Mutating an antibody Fv against archaeal ribosomal protein eS17

The target is the archaeal small ribosomal subunit protein eS17, or possibly one domain of it: MGNIYTKDIKRIVKEIYDRYKDEIKDDYNTNKQIVIRYVDVKSKKVRNRIAGYLTRYYKIMKEKETSPAEEKEEISEEI

The starting Fv is: VH: QVQLQQSGPRLVRPSQTLSLTCAISGDSVTNSFLYWSWIRQSPSRGLEWLGRTNFDDTPSNDYAVSVKSRITVNPDTSRNQFTLQLNSVTPEDTALYYCARSDTLVIPRHFEYWGQGTLVTVSS VL: QSALTQPASVSGSPGQSITISCTGTSSDIGGYDFVTWYQQHPDKAPKVLLYYVSSRPSGVSSRFSGSKSGNTASLTISGLQAEDQADYHCSSFTSGGTFVFGGGTKLTVL

Structure prediction before any mutation:
């Protein structure tokens, strides 16, 4: 049992996020369709792993945008 | 450092099988995020993508329509290489053959790493 | 015949801008944004110049730019230099899961 997110999956997810973050949602099924559209991978297993990490990465990045430093109720920095 | 080193015969007779090998260093042919392709180039036809293989427990291949009936691309996991076999060649298969790697990256569906090229002449 | 159509040759003088076209169909250039341009000097393998229509890899001069309208992609080279004399190839991903190339364009710098 190793790391379920390989170096390659993390690299692909970061590229998707950087280029298409406005399309990404906190919804695995929506993000799976994003992966199908933009990633040239035939393996369903690999696509699902990418979609899973993309959803997790989105949550992490949105939490960083709403860090404690934004508790001054600055809504433009909250997601 | 990714490097692709080609080998194979430079002269093949008509109706025979053209066989080329591409040895990989700095990467693995079993990396399920990479595609390993063969591309050829001739003065009359320019660059022509022939086919590719992706390995995820088993090979999964795509081939150009023009050669689909004659081509096989095989990974060799024990030697970290992949091969081209093109059956029933004619003089029109004379070309400079390249192996190449592409990623499954979101945006670049292009060939970043190329072998040195092998000029294959098909002649009687 | 090449699946994508490029002019056979183009020429320009140092300092000028030139444009090379690449025309396909709705099944390749028209349907996807996966257009790549390669530069190829004599006796060398092709090198990626632009991908995703207009993106430049690290180390590629900003003098190289790309665009697409409908079924036609364009490579523009501004401030033409002697070292730009080379063959230029376009390629596209297709709806069939394959790749197609243009016939290539020989750029001569006068």

The site combines helical residues, including Asp8, Arg11, Ile12, Arg19 and Tyr20, with a loop running from Val39 to Ser43. Initially, VH CDR3 lies along the helical surface, while VH Arg52 and VH Asp62 form salt bridges with target Asp40 and Lys42, respectively. Binder residues are labelled VH or VL, and unlabelled ones belong to the target. Numbering is sequential along each chain. All structures and binding effects here are computed, not measured.

Trial 1. The thing to know about VH Tyr35Arg is that it leaves predicted binding about the same. Both side chains hydrogen-bond to the backbone of Asp40 from CDR1, which may explain the tie. VH Phe33 gains a contact with Val41, but VH Asp56 loses its hydrogen bond to Ser43. The starting design stays.

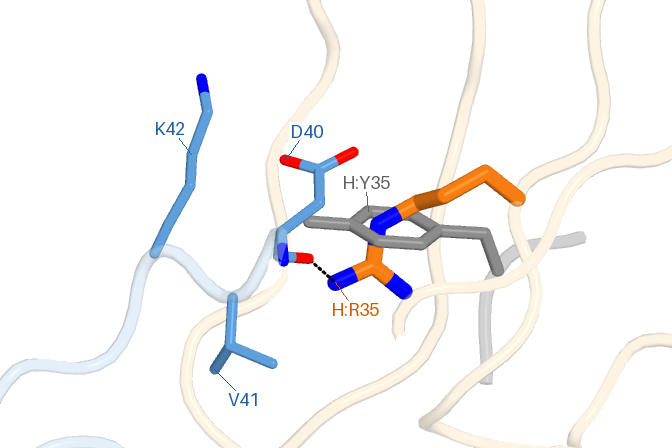
VH Tyr35Arg near Asp40, Val41 and Lys42, with the old side chain gray, the new one orange and target residues blue. Throughout, dashed lines are the polar contacts of just the one model drawn; the discussion ignores those that don't recur across predictions.

Trial 2. If VH Phe33Asn is made, the Fv is predicted to bind better. This CDR1 ring rests against Asp8, Ile9, Ile12 and Val46, whereas asparagine only grazes Ile4. However, VH Leu105 and VH Val106 gain backbone hydrogen bonds with Asp40, and VH Leu105 another with Arg11, although VH Asp103 loses its salt bridge to Arg11. The smaller residue may let CDR3 settle differently. The mutation is kept.

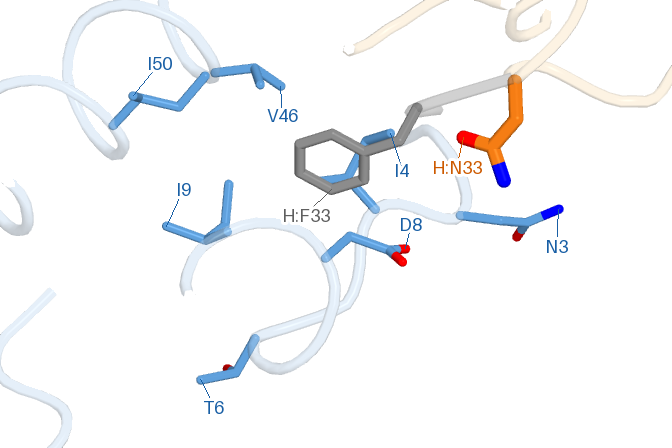
VH Phe33Asn with target Ile4, Asp8, Ile9 and Val46.

Trial 3. Grafting VH Arg109Ser onto the best design so far loosens its predicted grip. This CDR3 arginine makes a salt bridge with Asp40 and a hydrogen bond to the Tyr38 backbone. Serine still touches Asp40 but supplies neither interaction, and new contacts elsewhere apparently fail to compensate. It is dropped.

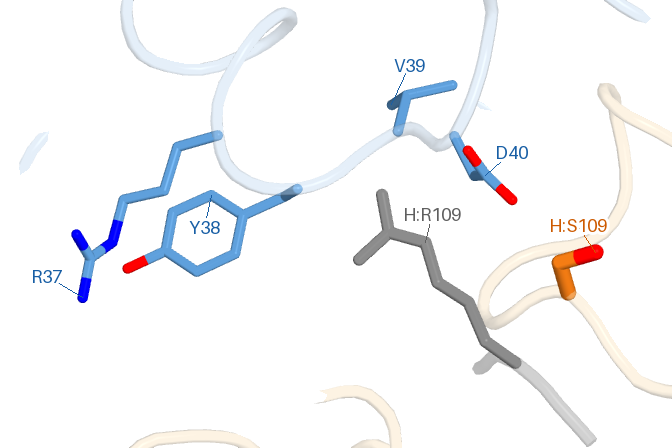
VH Arg109Ser beside target Tyr38 and Asp40.

Trial 4. The same position is changed by VH Arg109Pro, and the predicted outcome is an improvement. Like serine, proline gives up arginine's polar interactions while still touching Asp40. Here, though, VH Thr104 meets Asp40 and Val41 and the VH Ile107 backbone bonds to Arg19, while the backbone bonds to Asp40 from trial 2 disappear. Proline's constrained ring plausibly favors a useful loop shape that serine cannot hold. It is carried forward.

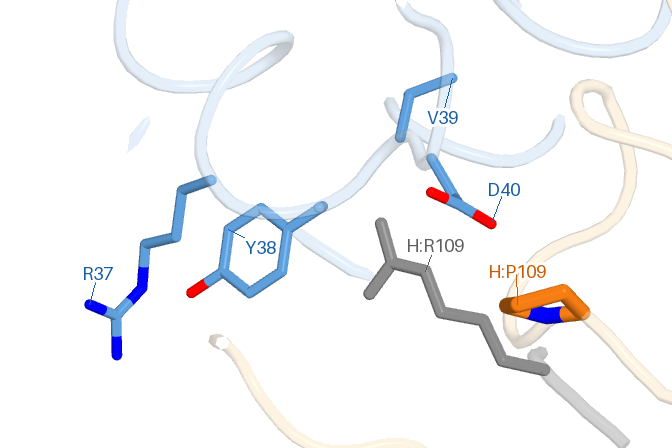
VH Arg109Pro alongside target Arg37 through Asp40.

Trial 5. Binding is examined for VH Leu105Arg, and the prediction is a large loss. This CDR3 leucine sits against Ile12, with its backbone bonded to Arg11. The variant cannot be placed reliably on the target, so its contacts are unknown, but a long cation probably suits neither the hydrophobic Ile12 nor the positive Arg11. Leucine stays.

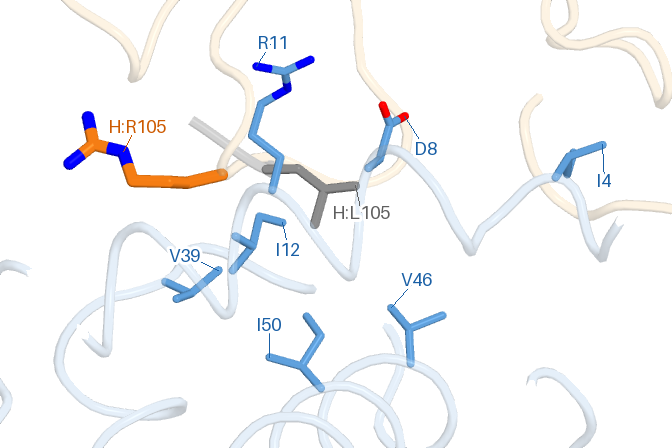
VH Leu105Arg among target Asp8, Arg11, Ile12 and Val39.

Trial 6. Once VH Asn33Tyr + VH Ile107Asp is in the sequence, predicted affinity is far lower. Beforehand, VH Asn33 touches Ile4, and VH Ile107 in CDR3 lies against Ile12. No dependable bound structure emerges for the variant. Putting a carboxylate on hydrophobic surface could be costly, as could the bulky tyrosine, but their effects cannot be separated. Neither is kept.

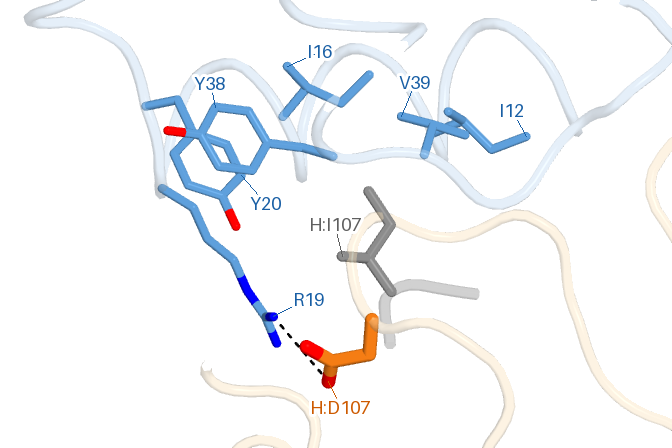
VH Ile107Asp with target Ile12, Ile16, Arg19 and Tyr20.

Trial 7. What matters about VH Arg52Asn is that it greatly weakens the modelled interaction. The CDR2 arginine pairs with Asp40, and a short, neutral asparagine cannot make that salt bridge. This is the likely cause, though the variant's binding geometry is uncertain. Arginine is retained.

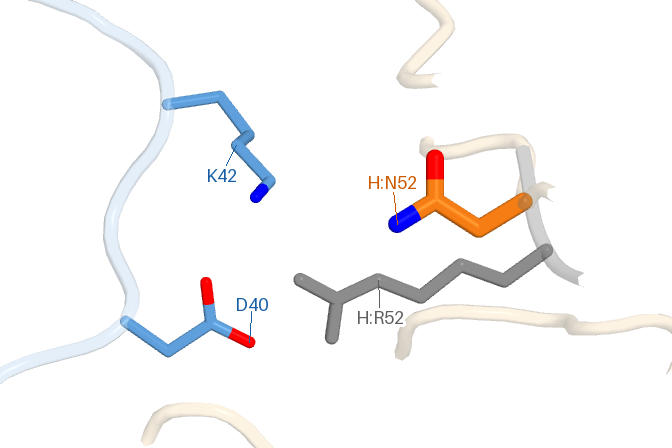
VH Arg52Asn near target Asp40 and Lys42.

Trial 8. If VH Pro109Leu is made, the Fv is expected to bind far worse. Proline contacts Asp40, while the leucine variant has no trustworthy placement. Taken with serine's result, this suggests that proline contributes shape rather than simple hydrophobicity. Proline remains.

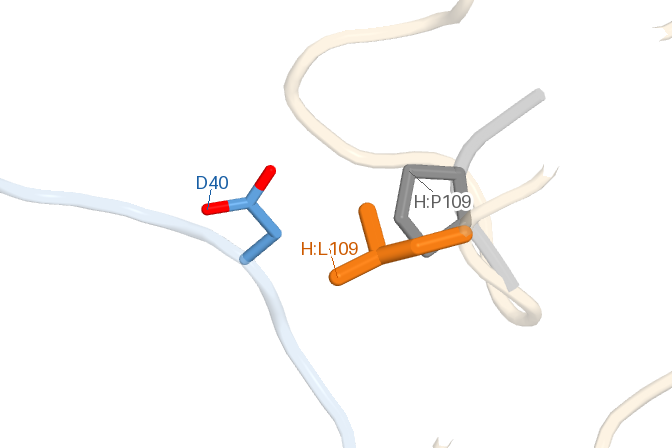
VH Pro109Leu next to target Asp40.

Trial 9. Adding VL Tyr52Pro to the best design so far weakens its predicted hold. Either residue at this CDR2 position touches Arg19. VL Asp33 gains a salt bridge to that arginine, but the VH Ile107 backbone loses its bond to it. The aromatic ring may help position Arg19, or proline may distort the loop. The mutation is discarded.

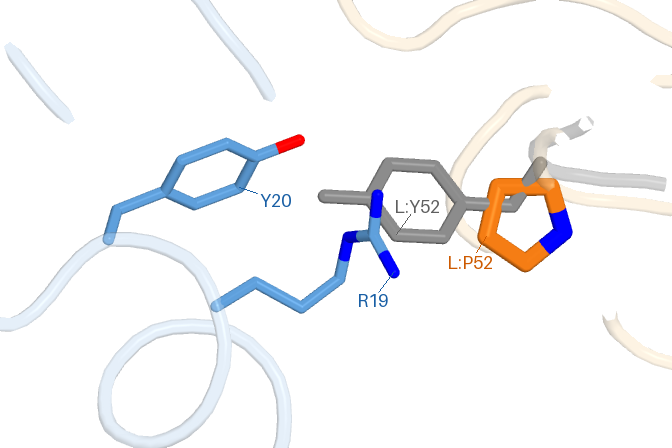
VL Tyr52Pro with target Arg19 and Tyr20.

Trial 10. The Fv receives VH Asn33Phe + VH Glu112Asp, and the computed outcome is essentially no change. The restored phenylalanine touches Val46 in place of Ile4, and VH position 112 in CDR3 has no steady target contact either way. Asparagine's earlier advantage may depend on its surroundings, though the second mutation clouds the comparison. The pair is not adopted.

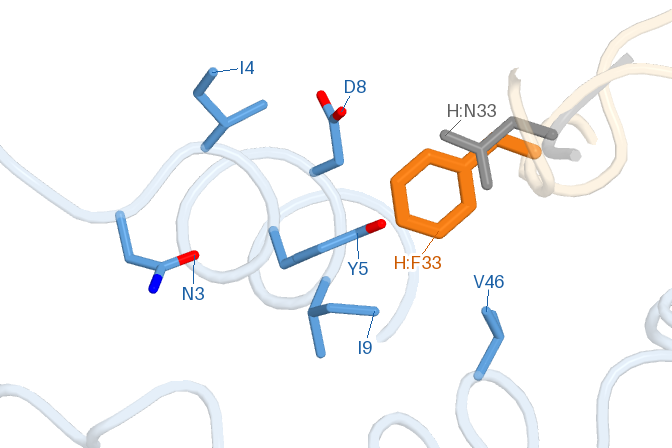
VH Asn33Phe near target Ile4, Asp8 and Val46.

Trial 11. For VH Leu105Asp, the binding prediction is a large loss relative to the best design so far. Leucine's contact with Ile12 is again at stake, and the variant's own contacts cannot be established. With both charges faring badly, this position probably needs a nonpolar side chain. Leucine is kept.

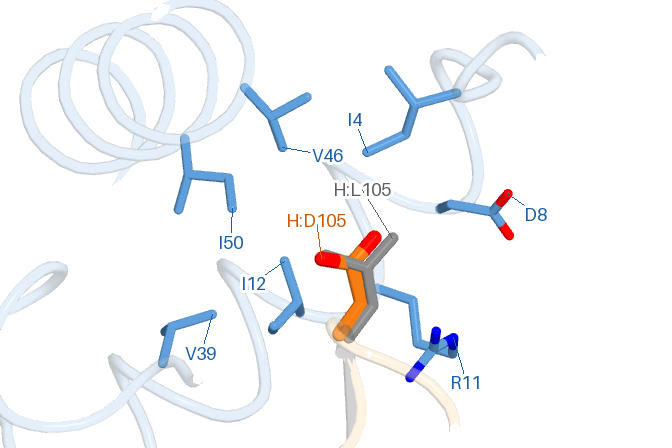
VH Leu105Asp, laid onto the earlier design's pose, with target Asp8, Arg11 and Ile12.

Trial 12. With VH Asn33Asp + VH Phe55Tyr in place, affinity is expected to be lower. Aspartate trades the Ile4 contact for Tyr5 and sits close to the similarly charged Asp8. In CDR2, tyrosine loses phenylalanine's faint contact with Met1. Charge repulsion is a reasonable suspect, but neither mutation is tested alone. Both are dropped.

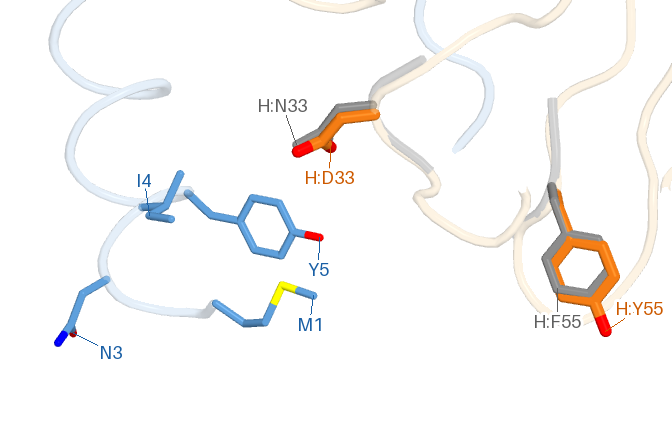
VH Asn33Asp + VH Phe55Tyr with target Met1, Ile4 and Tyr5.

Trial 13. The main point about VH Tyr35Lys + VH Leu105Val is that it sharply weakens the predicted interaction. Lysine replaces tyrosine's contacts with Asp40 and Lys42 with a hydrogen bond to the Asp40 backbone. Valine keeps Ile12 and reaches Val39 through Val41, but loses the backbone bond to Arg11. The Fv shifts, taking VH Thr104 off the target loop and VH Ile107 off Ile12, which may outweigh the new contacts. The pair is rejected.

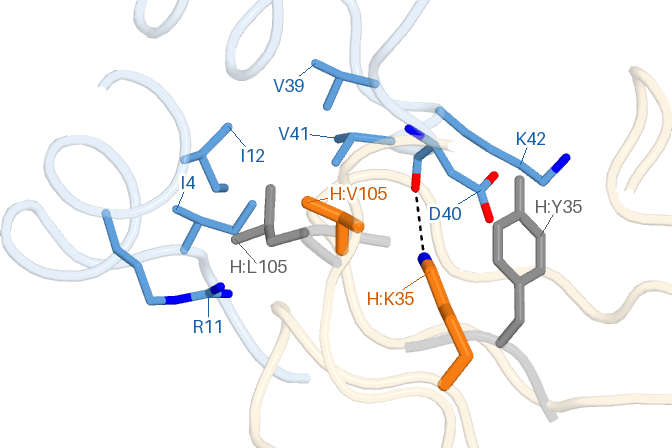
VH Tyr35Lys + VH Leu105Val with target Arg11, Ile12 and Val39 through Lys42.

Trial 14. If VH Asn33Phe + VH Tyr35Lys is made, the Fv is predicted to bind better. Phenylalanine leaves Ile4 for Asp8 and Val46, and lysine now forms a salt bridge with Asp40 despite the nearby positive Lys42. VH Thr58 also meets Lys42. Each mutation has appeared with another partner without benefit, so context seems to matter and neither gets sole credit. Both are carried forward.

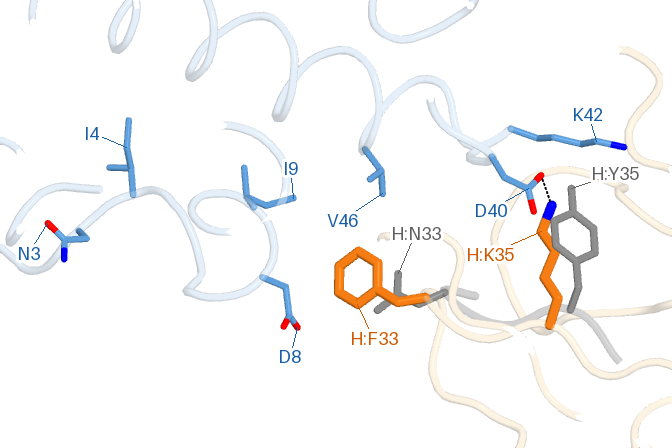
VH Asn33Phe + VH Tyr35Lys with target Asp8, Asp40, Lys42 and Val46.

Trial 15. Grafting VH Ser32Ile + VL Ser55Glu onto the best design so far improves its modelled grip. In VH CDR1, a serine without steady contact becomes an isoleucine resting against Tyr5. In VL CDR2, a serine that only brushes Arg19 becomes its salt-bridge partner. VH Ile107 also gains contacts with Glu15 and Arg19. Both mutations suit their neighbors chemically, so either could contribute, and both are kept.

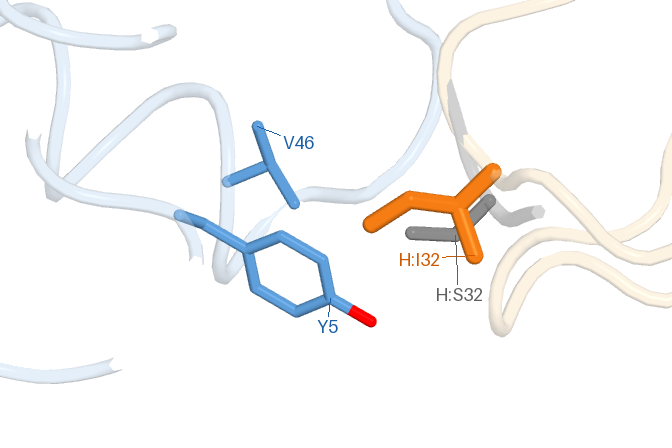
VH Ser32Ile near target Tyr5 and Val46.

Trial 16. The Fv is changed by VH Arg52Gly + VL Phe34Ser, and the predicted outcome is a steep decline. The VH salt bridge to Asp40 and the VL CDR1 contact with Tyr38 both vanish, and neither replacement steadily touches the target. Trial 7 suggests that losing the arginine could be enough, leaving the phenylalanine's share unknown. Neither mutation is kept.

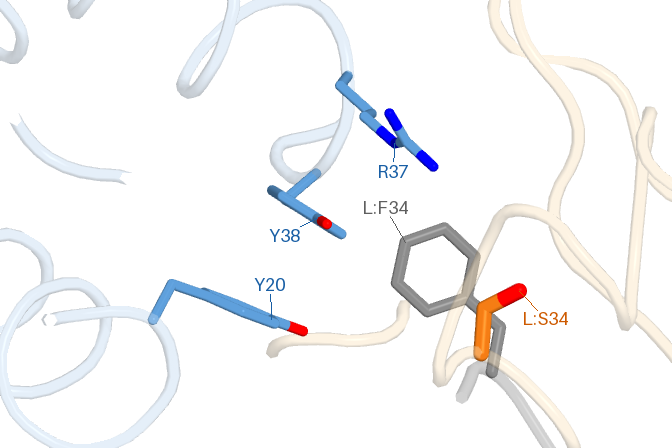
VL Phe34Ser with target Tyr20, Arg37 and Tyr38.

The best design overall comes from trial 15 and is predicted to bind far better than the start, with a confidently modelled interface. It carries VH Ser32Ile + VH Tyr35Lys + VH Arg109Pro + VL Ser55Glu, with VH position 33 back at phenylalanine.

Its sequence is: VH: QVQLQQSGPRLVRPSQTLSLTCAISGDSVTNIFLKWSWIRQSPSRGLEWLGRTNFDDTPSNDYAVSVKSRITVNPDTSRNQFTLQLNSVTPEDTALYYCARSDTLVIPPHFEYWGQGTLVTVSS VL: QSALTQPASVSGSPGQSITISCTGTSSDIGGYDFVTWYQQHPDKAPKVLLYYVSERPSGVSSRFSGSKSGNTASLTISGLQAEDQADYHCSSFTSGGTFVFGGGTKLTVL

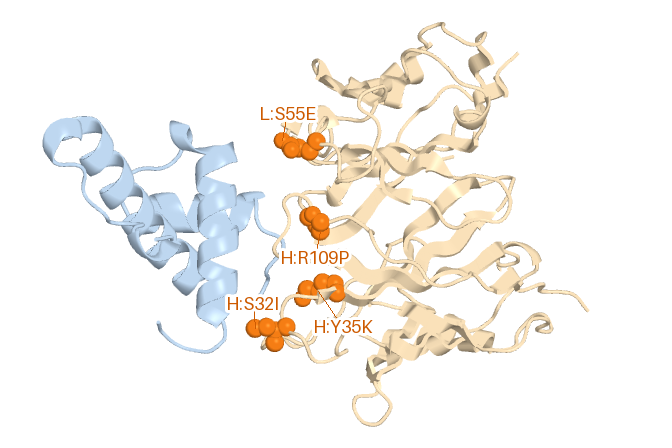
The final complex, with the target pale blue, the Fv pale orange and side chains that differ from the start as orange spheres.

So what does this target want? The predictions favor complementary charges around its loop, with VH Arg52 facing Asp40 and VH Asp62 facing Lys42. VH Lys35 belongs to a favorable pair, although its salt bridge is not among the final contacts. Along the helical surface, they favor nonpolar VH Leu105 and VH Ile107 against Ile12, with VH Pro109 probably shaping their loop. At the edges, the favored design puts hydrophobic VH Ile32 and VH Phe33 on Tyr5, aromatic VL Phe34 on Tyr38, and aromatic VL Tyr52 and acidic VL Glu55 beside Arg19.

The predictions argue against removing VH Arg52, placing either charge at VH 105, using serine or leucine at VH 109, or putting proline at VL 52. Aspartate at VH 33 or VH 107 and valine at VH 105 also look risky, though that evidence comes only from paired mutations.